The nanobody covers a surface made mostly of loops on a SET domain-containing protein-lysine N-methyltransferase from Gammaproteobacteria. Charged residues lie there alongside aromatic side chains, with a strand and a short helical stretch also contributing. All structures and changes in binding described here come from computation, not experiment.

Target sequence: MSTERKIRLGNIVYRAPSRIHGNGLFAKVSINKGEYIGTYEGPAARRDGTYVLWVFEDGKEPEGRSGRNLLRYLNHQDEGNAEFDGFDLFALQDIEPHEEITFDYGGWDEI

Starting nanobody: DVQLQASGGGSVQAGGSLRLSCVASQNIERFRLVGWYRQVPGSQRERVALILGKRTNYAGSVEGRFTISRDNAKNSIYLQMNNLKPEDSAVYYCRADFEEDYWGQGTQVTVSS

In silico complex, binder last:
Amino acid sequence: MSTERKIRLGNIVYRAPSRIHGNGLFAKVSINKGEYIGTYEGPAARRDGTYVLWVFEDGKEPEGRSGRNLLRYLNHQDEGNAEFDGFDLFALQDIEPHEEITFDYGGWDEI
Amino acid sequence: DVQLQASGGGSVQAGGSLRLSCVASQNIERFRLVGWYRQVPGSQRERVALILGKRTNYAGSVEGRFTISRDNAKNSIYLQMNNLKPEDSAVYYCRADFEEDYWGQGTQVTVSS
Repeated sequence: MSTERKIRLGNIVYRAPSRIHGNGLFAKVSINKGEYIGTYEGPAARRDGTYVLWVFEDGKEPEGRSGRNLLRYLNHQDEGNAEFDGFDLFALQDIEPHEEITFDYGGWDEI
Repeated sequence: DVQLQASGGGSVQAGGSLRLSCVASQNIERFRLVGWYRQVPGSQRERVALILGKRTNYAGSVEGRFTISRDNAKNSIYLQMNNLKPEDSAVYYCRADFEEDYWGQGTQVTVSS
């Protein structure tokens, strides 16, 4: 499951220099609106850090992961073309090959 | 090394309000996670309110009554506590976290019936 997800993810996205910040994540192939792209994978985090993605719901303790797969290179943007549902990333719109994939972390600032 | 100084605690009747302040010795802008926790003697420290970037997160027991905010220009984190209840009595600790976490010394809040 986890190994299959890593292989699948590497077939549809790649890391490259970004005009937004540092490295970014780019589509290798067309990605349809609503399509699952990948899961933000890594060990549970107790403290914040550069590659920690926090998922939280009202009234519940936040859950963090220290990203170890390609999704760690996602840049955030107020009008991103993808969004997380929990730790799973989905396309918000059709994404063309070589287009940068970005998400809105709800006011996440650059580091 | 960052030092956090918490203040604003005190005694208040149920239904009253208090505003807690936490002043950092250095610029706090780099801390993406800041918050307030509280502890009653004999219990574990519990989350009250967090700011994660620009998003806020509250314990269910305080939602709608407490408001967390930060002012990076003043190196400060605040907790506005309204409609206080006796069960809110605790020592309140501020926290600032990015790769290393820092805690204030605590400020006592006592709410009487």

Residues are numbered sequentially along each chain, without an antibody numbering scheme. In the starting model, the binder's CDR1 and CDR3 meet the target loop around Asp48, while CDR2 lies against the target's Trp54, Phe56 and Pro62. Every mutation is in the binder, and each variant is compared with the working design, the most favourable one up to that point.

## Variant 1: Arg32Gly

The binder's Arg32, in CDR1, forms a salt bridge with target Asp48, hydrogen-bonds to the backbone of Gly49 and rests against Trp108 and Ile111. Arg32Gly is predicted to be severely damaging. No reliable binding arrangement emerges, probably because glycine removes the charge, hydrogen-bond donors and packing surface all at once.

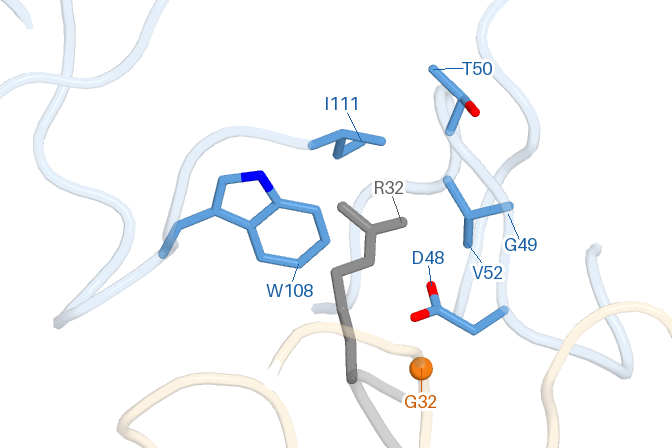
Arg32Gly overlaid on the earlier pose near target Asp48, Trp108 and Ile111, with the old side chain gray, the new residue orange and target residues blue. These views use one predicted model apiece and draw its polar contacts as dashes; the discussion ignores those that don't recur across predictions.

## Variant 2: Leu33Phe

The neighbouring CDR1 residue, Leu33, lies against target Asp48. The predicted effect of Leu33Phe is strongly negative. The complex cannot be modelled with confidence, and a plausible explanation is that the rigid ring needs more room than this site offers.

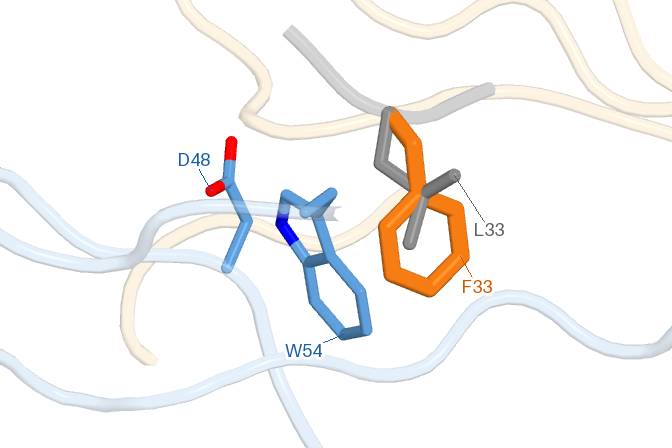
Leu33Phe overlaid on the earlier pose, with target Asp48 and Trp54.

## Variant 3: Arg32Asp

Arg32Asp reverses the charge of the binder residue paired with target Asp48. It is predicted to be very harmful, and the nanobody's placement becomes uncertain. A short acidic side chain would presumably repel Asp48 while falling short of the hydrophobic surface that arginine reaches.

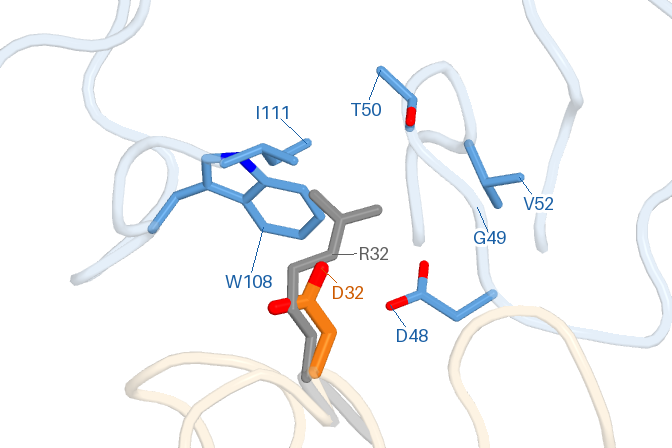
Arg32Asp overlaid on the earlier pose, near target Asp48, Gly49, Trp108 and Ile111.

## Variant 4: Glu29Ala

Glu29, also in the binder's CDR1, has no persistent contact with the target. Glu29Ala is predicted to be advantageous and enters the working design. The alanine only grazes target Glu110 and Ile111, and binder Leu52 loses its contact with target Pro62. These contacts do little to explain the gain, although removing a negative charge near Glu110 may ease repulsion.

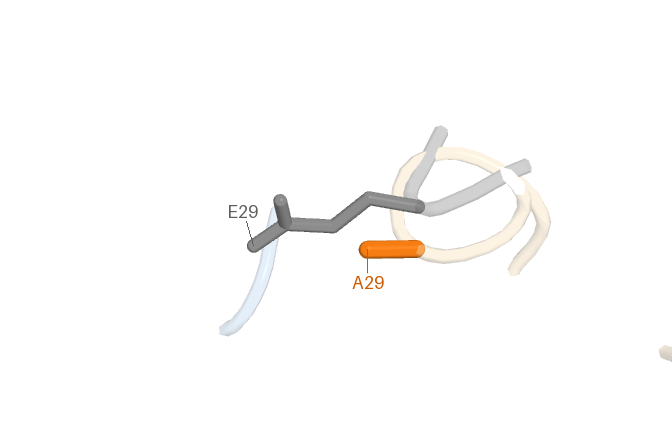
Glu29Ala, with no target residue near enough to be drawn.

## Variant 5: Leu52Ile

In the working design, CDR2 residue Leu52 sits against the target's Trp54, Phe56 and Tyr105. Leu52Ile is predicted to be helpful and is carried forward. Isoleucine keeps Trp54 and Phe56 and exchanges Tyr105 for Pro62, while the binder's framework residue Arg47 loses its salt bridge to target Glu61 and its own contact with Pro62. Branching closer to the backbone probably fits this patch better while keeping the same hydrophobic bulk.

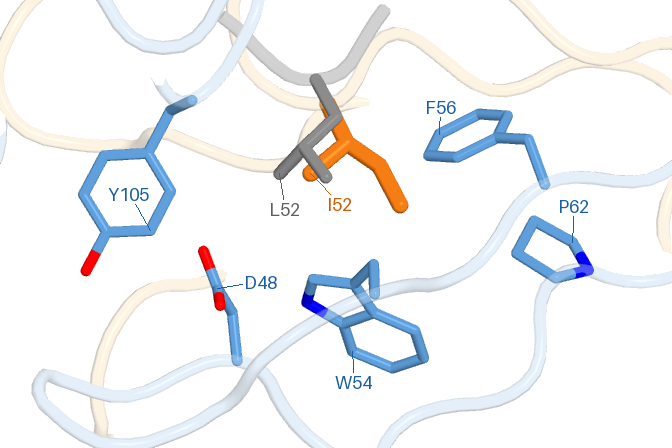
Leu52Ile among target Trp54, Phe56, Pro62 and Tyr105.

## Variant 6: Glu100Asp

The binder's Glu100, in CDR3, makes only glancing contact with target Arg47. Glu100Asp is predicted to be tolerated, with essentially no change in binding, and is not retained. Aspartate does form a salt bridge with that arginine, but an ion pair at the edge of an interface may gain little over contact with water.

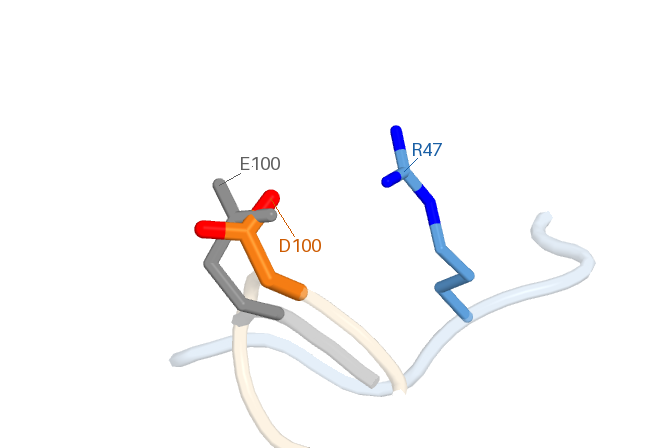
Glu100Asp beside target Arg47.

## Variant 7: Ile52Thr

Ile52Thr alters the CDR2 residue that now touches target Trp54, Phe56 and Pro62. Here the predicted effect is sharply negative. Threonine keeps only Phe56, and the binder's Asn57, Arg95 and Asp101 also lose contacts. Binder Arg47 recovers its links to target Glu61 and Pro62, and binder Lys54 gains a backbone hydrogen bond to target Gly106, without making up the loss. Since threonine branches like isoleucine, the site appears to need nonpolar bulk as well as shape.

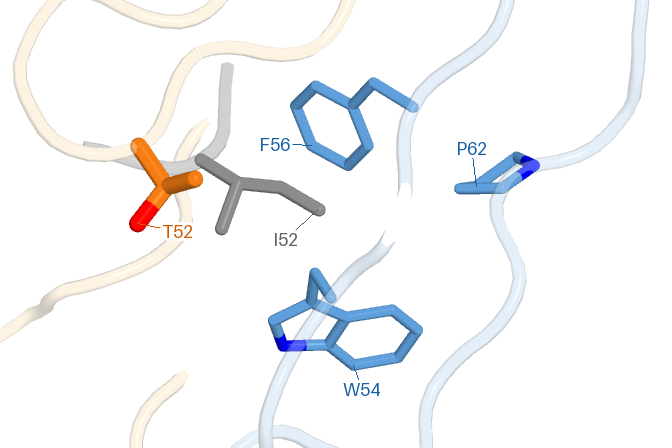
Ile52Thr with target Trp54, Phe56 and Pro62.

## Variant 8: Asp97Gly

Asp97, in the binder's CDR3, lies against target Arg47 and Asp48 and hydrogen-bonds to the Asp48 backbone. Asp97Gly is predicted to be harmful. Glycine merely brushes Asp48, so the loss probably reflects the missing hydrogen bond and packing, perhaps together with a looser CDR3.

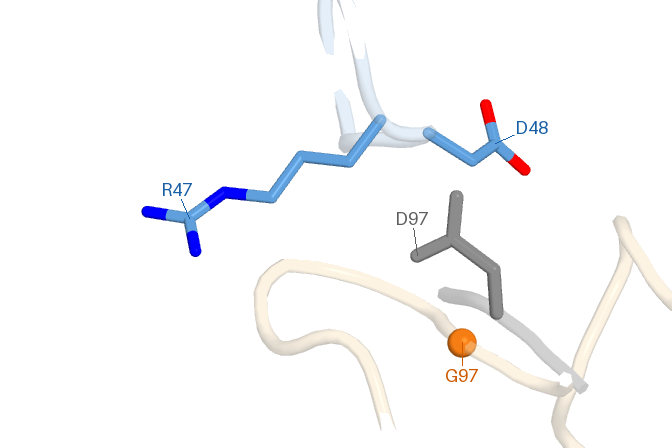
Asp97Gly next to target Arg47 and Asp48.

## Variant 9: Arg32Asp

Arg32Asp is now made in the Glu29Ala/Leu52Ile background, where the arginine keeps its original contacts and also hydrogen-bonds to the backbone of target Val52. The mutation is again predicted to be severely damaging, with no dependable model of the complex. The gains elsewhere apparently cannot offset an acid facing target Asp48.

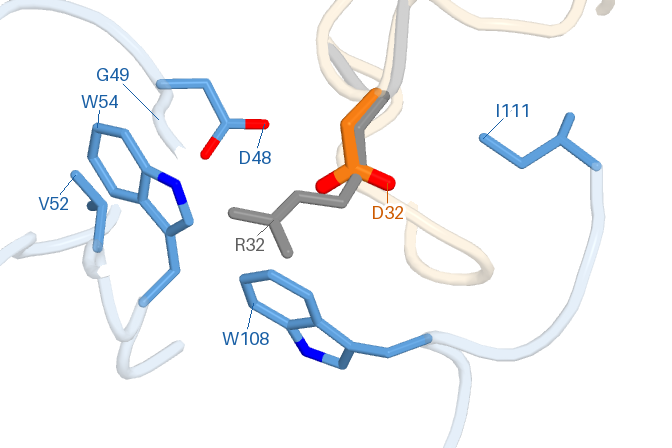
Arg32Asp overlaid on the earlier pose, near target Asp48, Val52, Trp108 and Ile111.

## Variant 10: Leu50Phe

The binder's Leu50, in CDR2, rests against target Pro62. For Leu50Phe, the predicted effect is negative and large. Aromatic rings often pair well with proline, but this variant finds no convincing bound position, suggesting that the space suits only a smaller side chain.

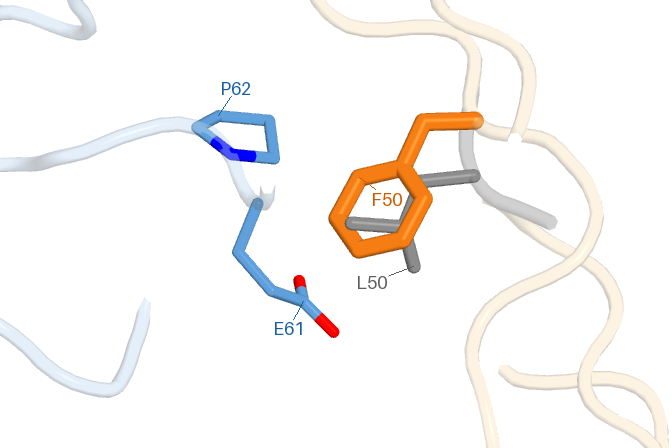
Leu50Phe overlaid on the earlier pose, beside target Glu61 and Pro62.

## Variant 11: Phe31Tyr

Phe31 belongs to the binder's CDR1 but does not consistently touch the target. Phe31Tyr is predicted to be harmless, leaving binding about the same, and the working design keeps phenylalanine. Tyrosine makes no lasting contact either, so its hydroxyl seems to have nothing on the target to engage.

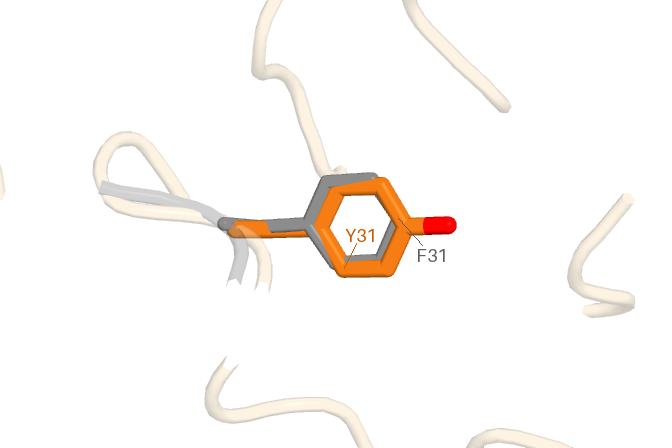
Phe31Tyr, with no target residue within drawing distance.

## Variant 12: Asp97Glu

Asp97Glu lengthens the CDR3 side chain that touches target Arg47 and bonds to the Asp48 backbone. Although the charge is conserved, the mutation is predicted to be highly damaging, more so than glycine. The binding arrangement is left unresolved. Aspartate's exact reach probably matters: glycine leaves a gap, whereas glutamate may crowd the loop and misplace its carboxylate.

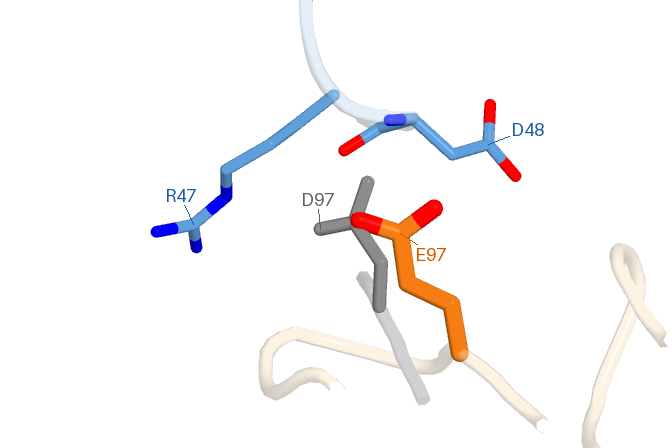
Asp97Glu with target Arg47 and Asp48.

## Variant 13: Arg55Phe

In CDR2, the binder's Arg55 lies along target Phe56 and hydrogen-bonds to the backbone of Trp54. The predicted effect of Arg55Phe is negative. The ring preserves the Phe56 contact but cannot supply the hydrogen bond, a likely cause of the decline. Binder Arg32 and Lys54 also part from target Trp108 and Gly107, respectively, although binder Arg47 regains target Pro62.

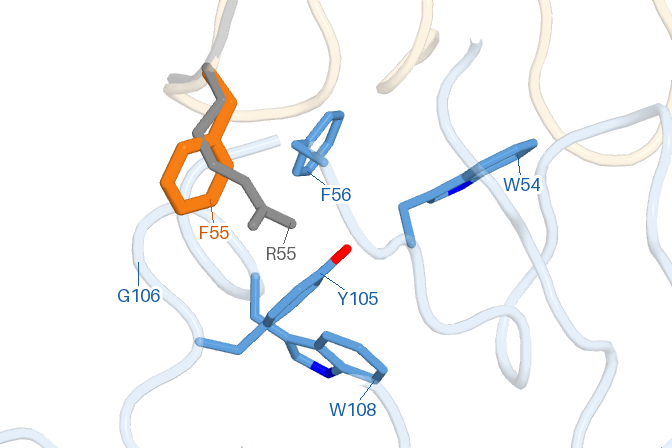
Arg55Phe near target Trp54, Phe56, Tyr105 and Trp108.

## Variant 14: Arg32Ile

Arg32Ile puts a purely hydrophobic residue where the binder's arginine touches target Trp108 and Ile111 and pairs with Asp48. This is predicted to be very harmful. No trustworthy placement is found, which suggests that a short nonpolar side chain cannot stand in for arginine's reach and polar bonds.

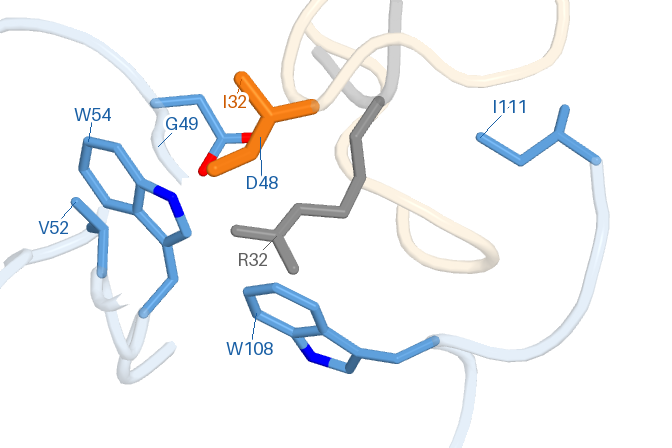
Arg32Ile overlaid on the earlier pose, near target Asp48, Val52, Trp108 and Ile111.

## Variant 15: Phe98Ile

Phe98, in the binder's CDR3, covers target Asp48, Gly49 and Thr50. Phe98Ile has a strongly negative predicted effect, and the modelled complex becomes unreliable. Glycine leaves the target's backbone exposed, and a flat ring probably lies against it better than a branched side chain can.

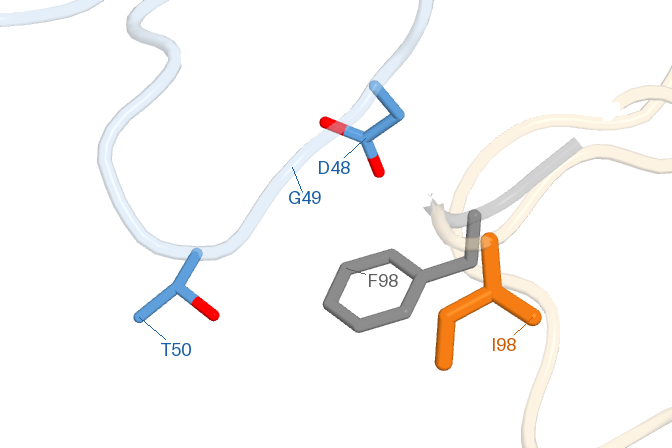
Phe98Ile beside target Asp48, Gly49 and Thr50.

## Variant 16: Arg55Tyr

Arg55Tyr places a hydroxyl-bearing ring at the CDR2 position that touches target Phe56 and bonds to the Trp54 backbone. It is predicted to be damaging. Tyrosine keeps Phe56 but makes no replacement hydrogen bond, and binder Asn57 loses its own contact with Phe56. Both aromatic substitutions thus point to the value of a flexible donor that can reach the backbone.

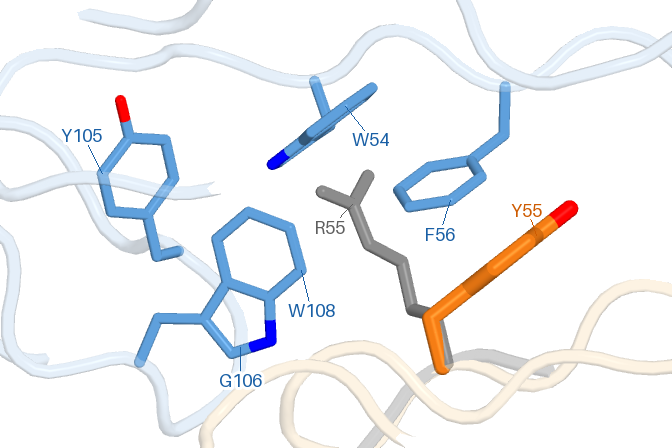
Arg55Tyr near target Trp54, Phe56, Tyr105 and Trp108.

## Variant 17: Arg32Asn

Arg32Asn substitutes a neutral amide for the binder group that engages target Asp48 and the Gly49 and Val52 backbones. The mutation is predicted to be extremely harmful. The nanobody shifts, leaving asparagine against target Arg47, and the binder's Lys54, Arg95 and Asp97 lose contacts with the target's Gly107, Arg46 and Asp48, respectively. As with the other replacements here, the likely deficit is length combined with positive charge.

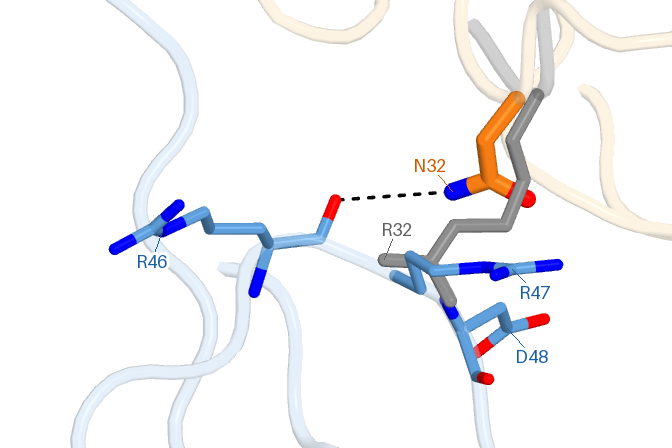
Arg32Asn with the old binder overlaid on the new pose, near target Arg46, Arg47 and Asp48.

## Variant 18: Phe98Met

Phe98Met exchanges the CDR3 ring covering target Asp48, Gly49 and Thr50 for a flexible hydrophobic chain. Binding is predicted to suffer a large negative effect. Methionine only skims Asp48 and Gly49, while binder Arg55 loses its hydrogen bond and binder Asp97 and Asp101 lose packing contacts. Taken with isoleucine, this suggests that the ring's broad face is needed and may help seat the rest of the interface.

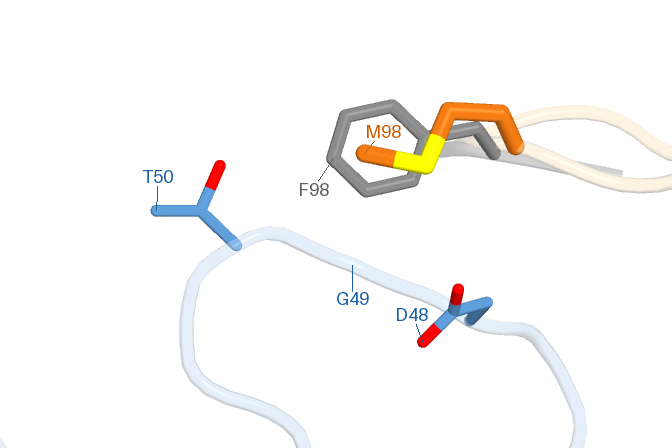
Phe98Met beside target Asp48, Gly49 and Thr50.

## Variant 19: Asn57Trp

The binder's Asn57, in CDR2, touches target Phe56 and Pro62 and hydrogen-bonds to the backbone of Lys60. Asn57Trp is predicted to be advantageous and joins the working design. Tryptophan keeps these interactions and extends to target Glu61, with which binder Arg47 now forms a salt bridge in place of simple packing. The indole probably succeeds by covering more of the loop while preserving a hydrogen bond.

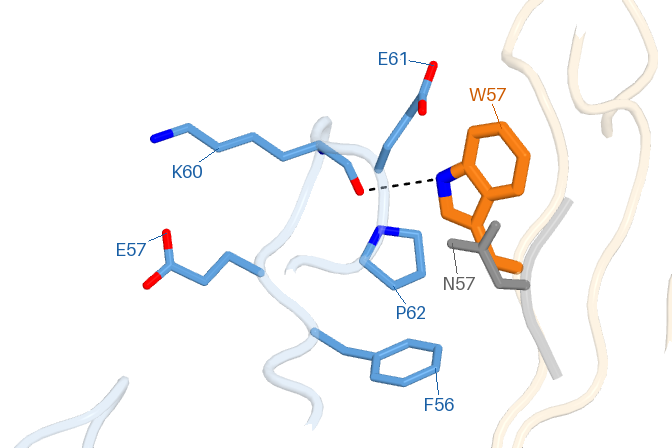
Asn57Trp with target Phe56, Lys60, Glu61 and Pro62.

## The resulting design and its interface

The best design overall is Glu29Ala/Leu52Ile/Asn57Trp. It is predicted to bind much better than the starting nanobody, and its interface is modelled with confidence.

Final nanobody: DVQLQASGGGSVQAGGSLRLSCVASQNIARFRLVGWYRQVPGSQRERVALIIGKRTWYAGSVEGRFTISRDNAKNSIYLQMNNLKPEDSAVYYCRADFEEDYWGQGTQVTVSS

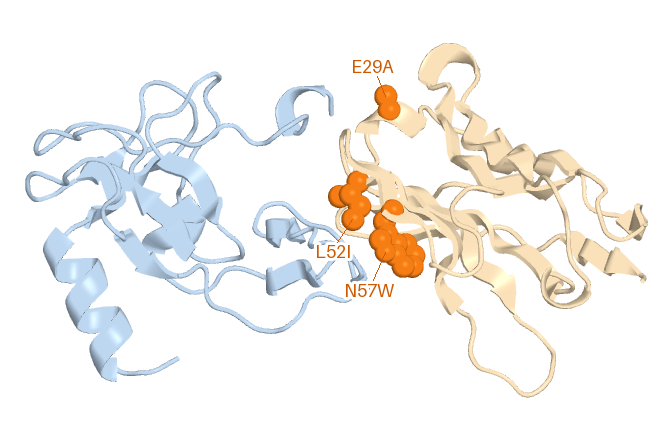
The whole final complex, with the target pale blue, the binder pale orange and the side chains that differ from the start as orange spheres.

At the target loop from Arg47 to Thr50, the predictions favour keeping a closely fitted set of binder residues. Position 32 calls for arginine, which pairs with target Asp48 and bonds to the nearby backbone; glycine, aspartate, isoleucine and asparagine all fare far worse. Position 97 prefers the short carboxylate of aspartate, and position 98 the flat ring of phenylalanine.

Around the target's Trp54, Phe56 and Pro62, the predictions favour hydrophobic coverage combined with hydrogen bonds to the backbone. The binder does best with isoleucine at 52, arginine at 55 and tryptophan at 57. Near the target's Glu110, alanine is preferred to glutamate at binder position 29, whereas the conservative changes tried at 31 and 100 make little difference.

The changes to avoid, on these predictions, are phenylalanine in place of the binder's leucines at 33 and 50, a small polar residue at 52, aromatic rings at 55, removal or lengthening of the side chain at 97, and aliphatic substitutes at 98. Added bulk is favoured only at 57, where it appears to have room and preserves the existing hydrogen bond.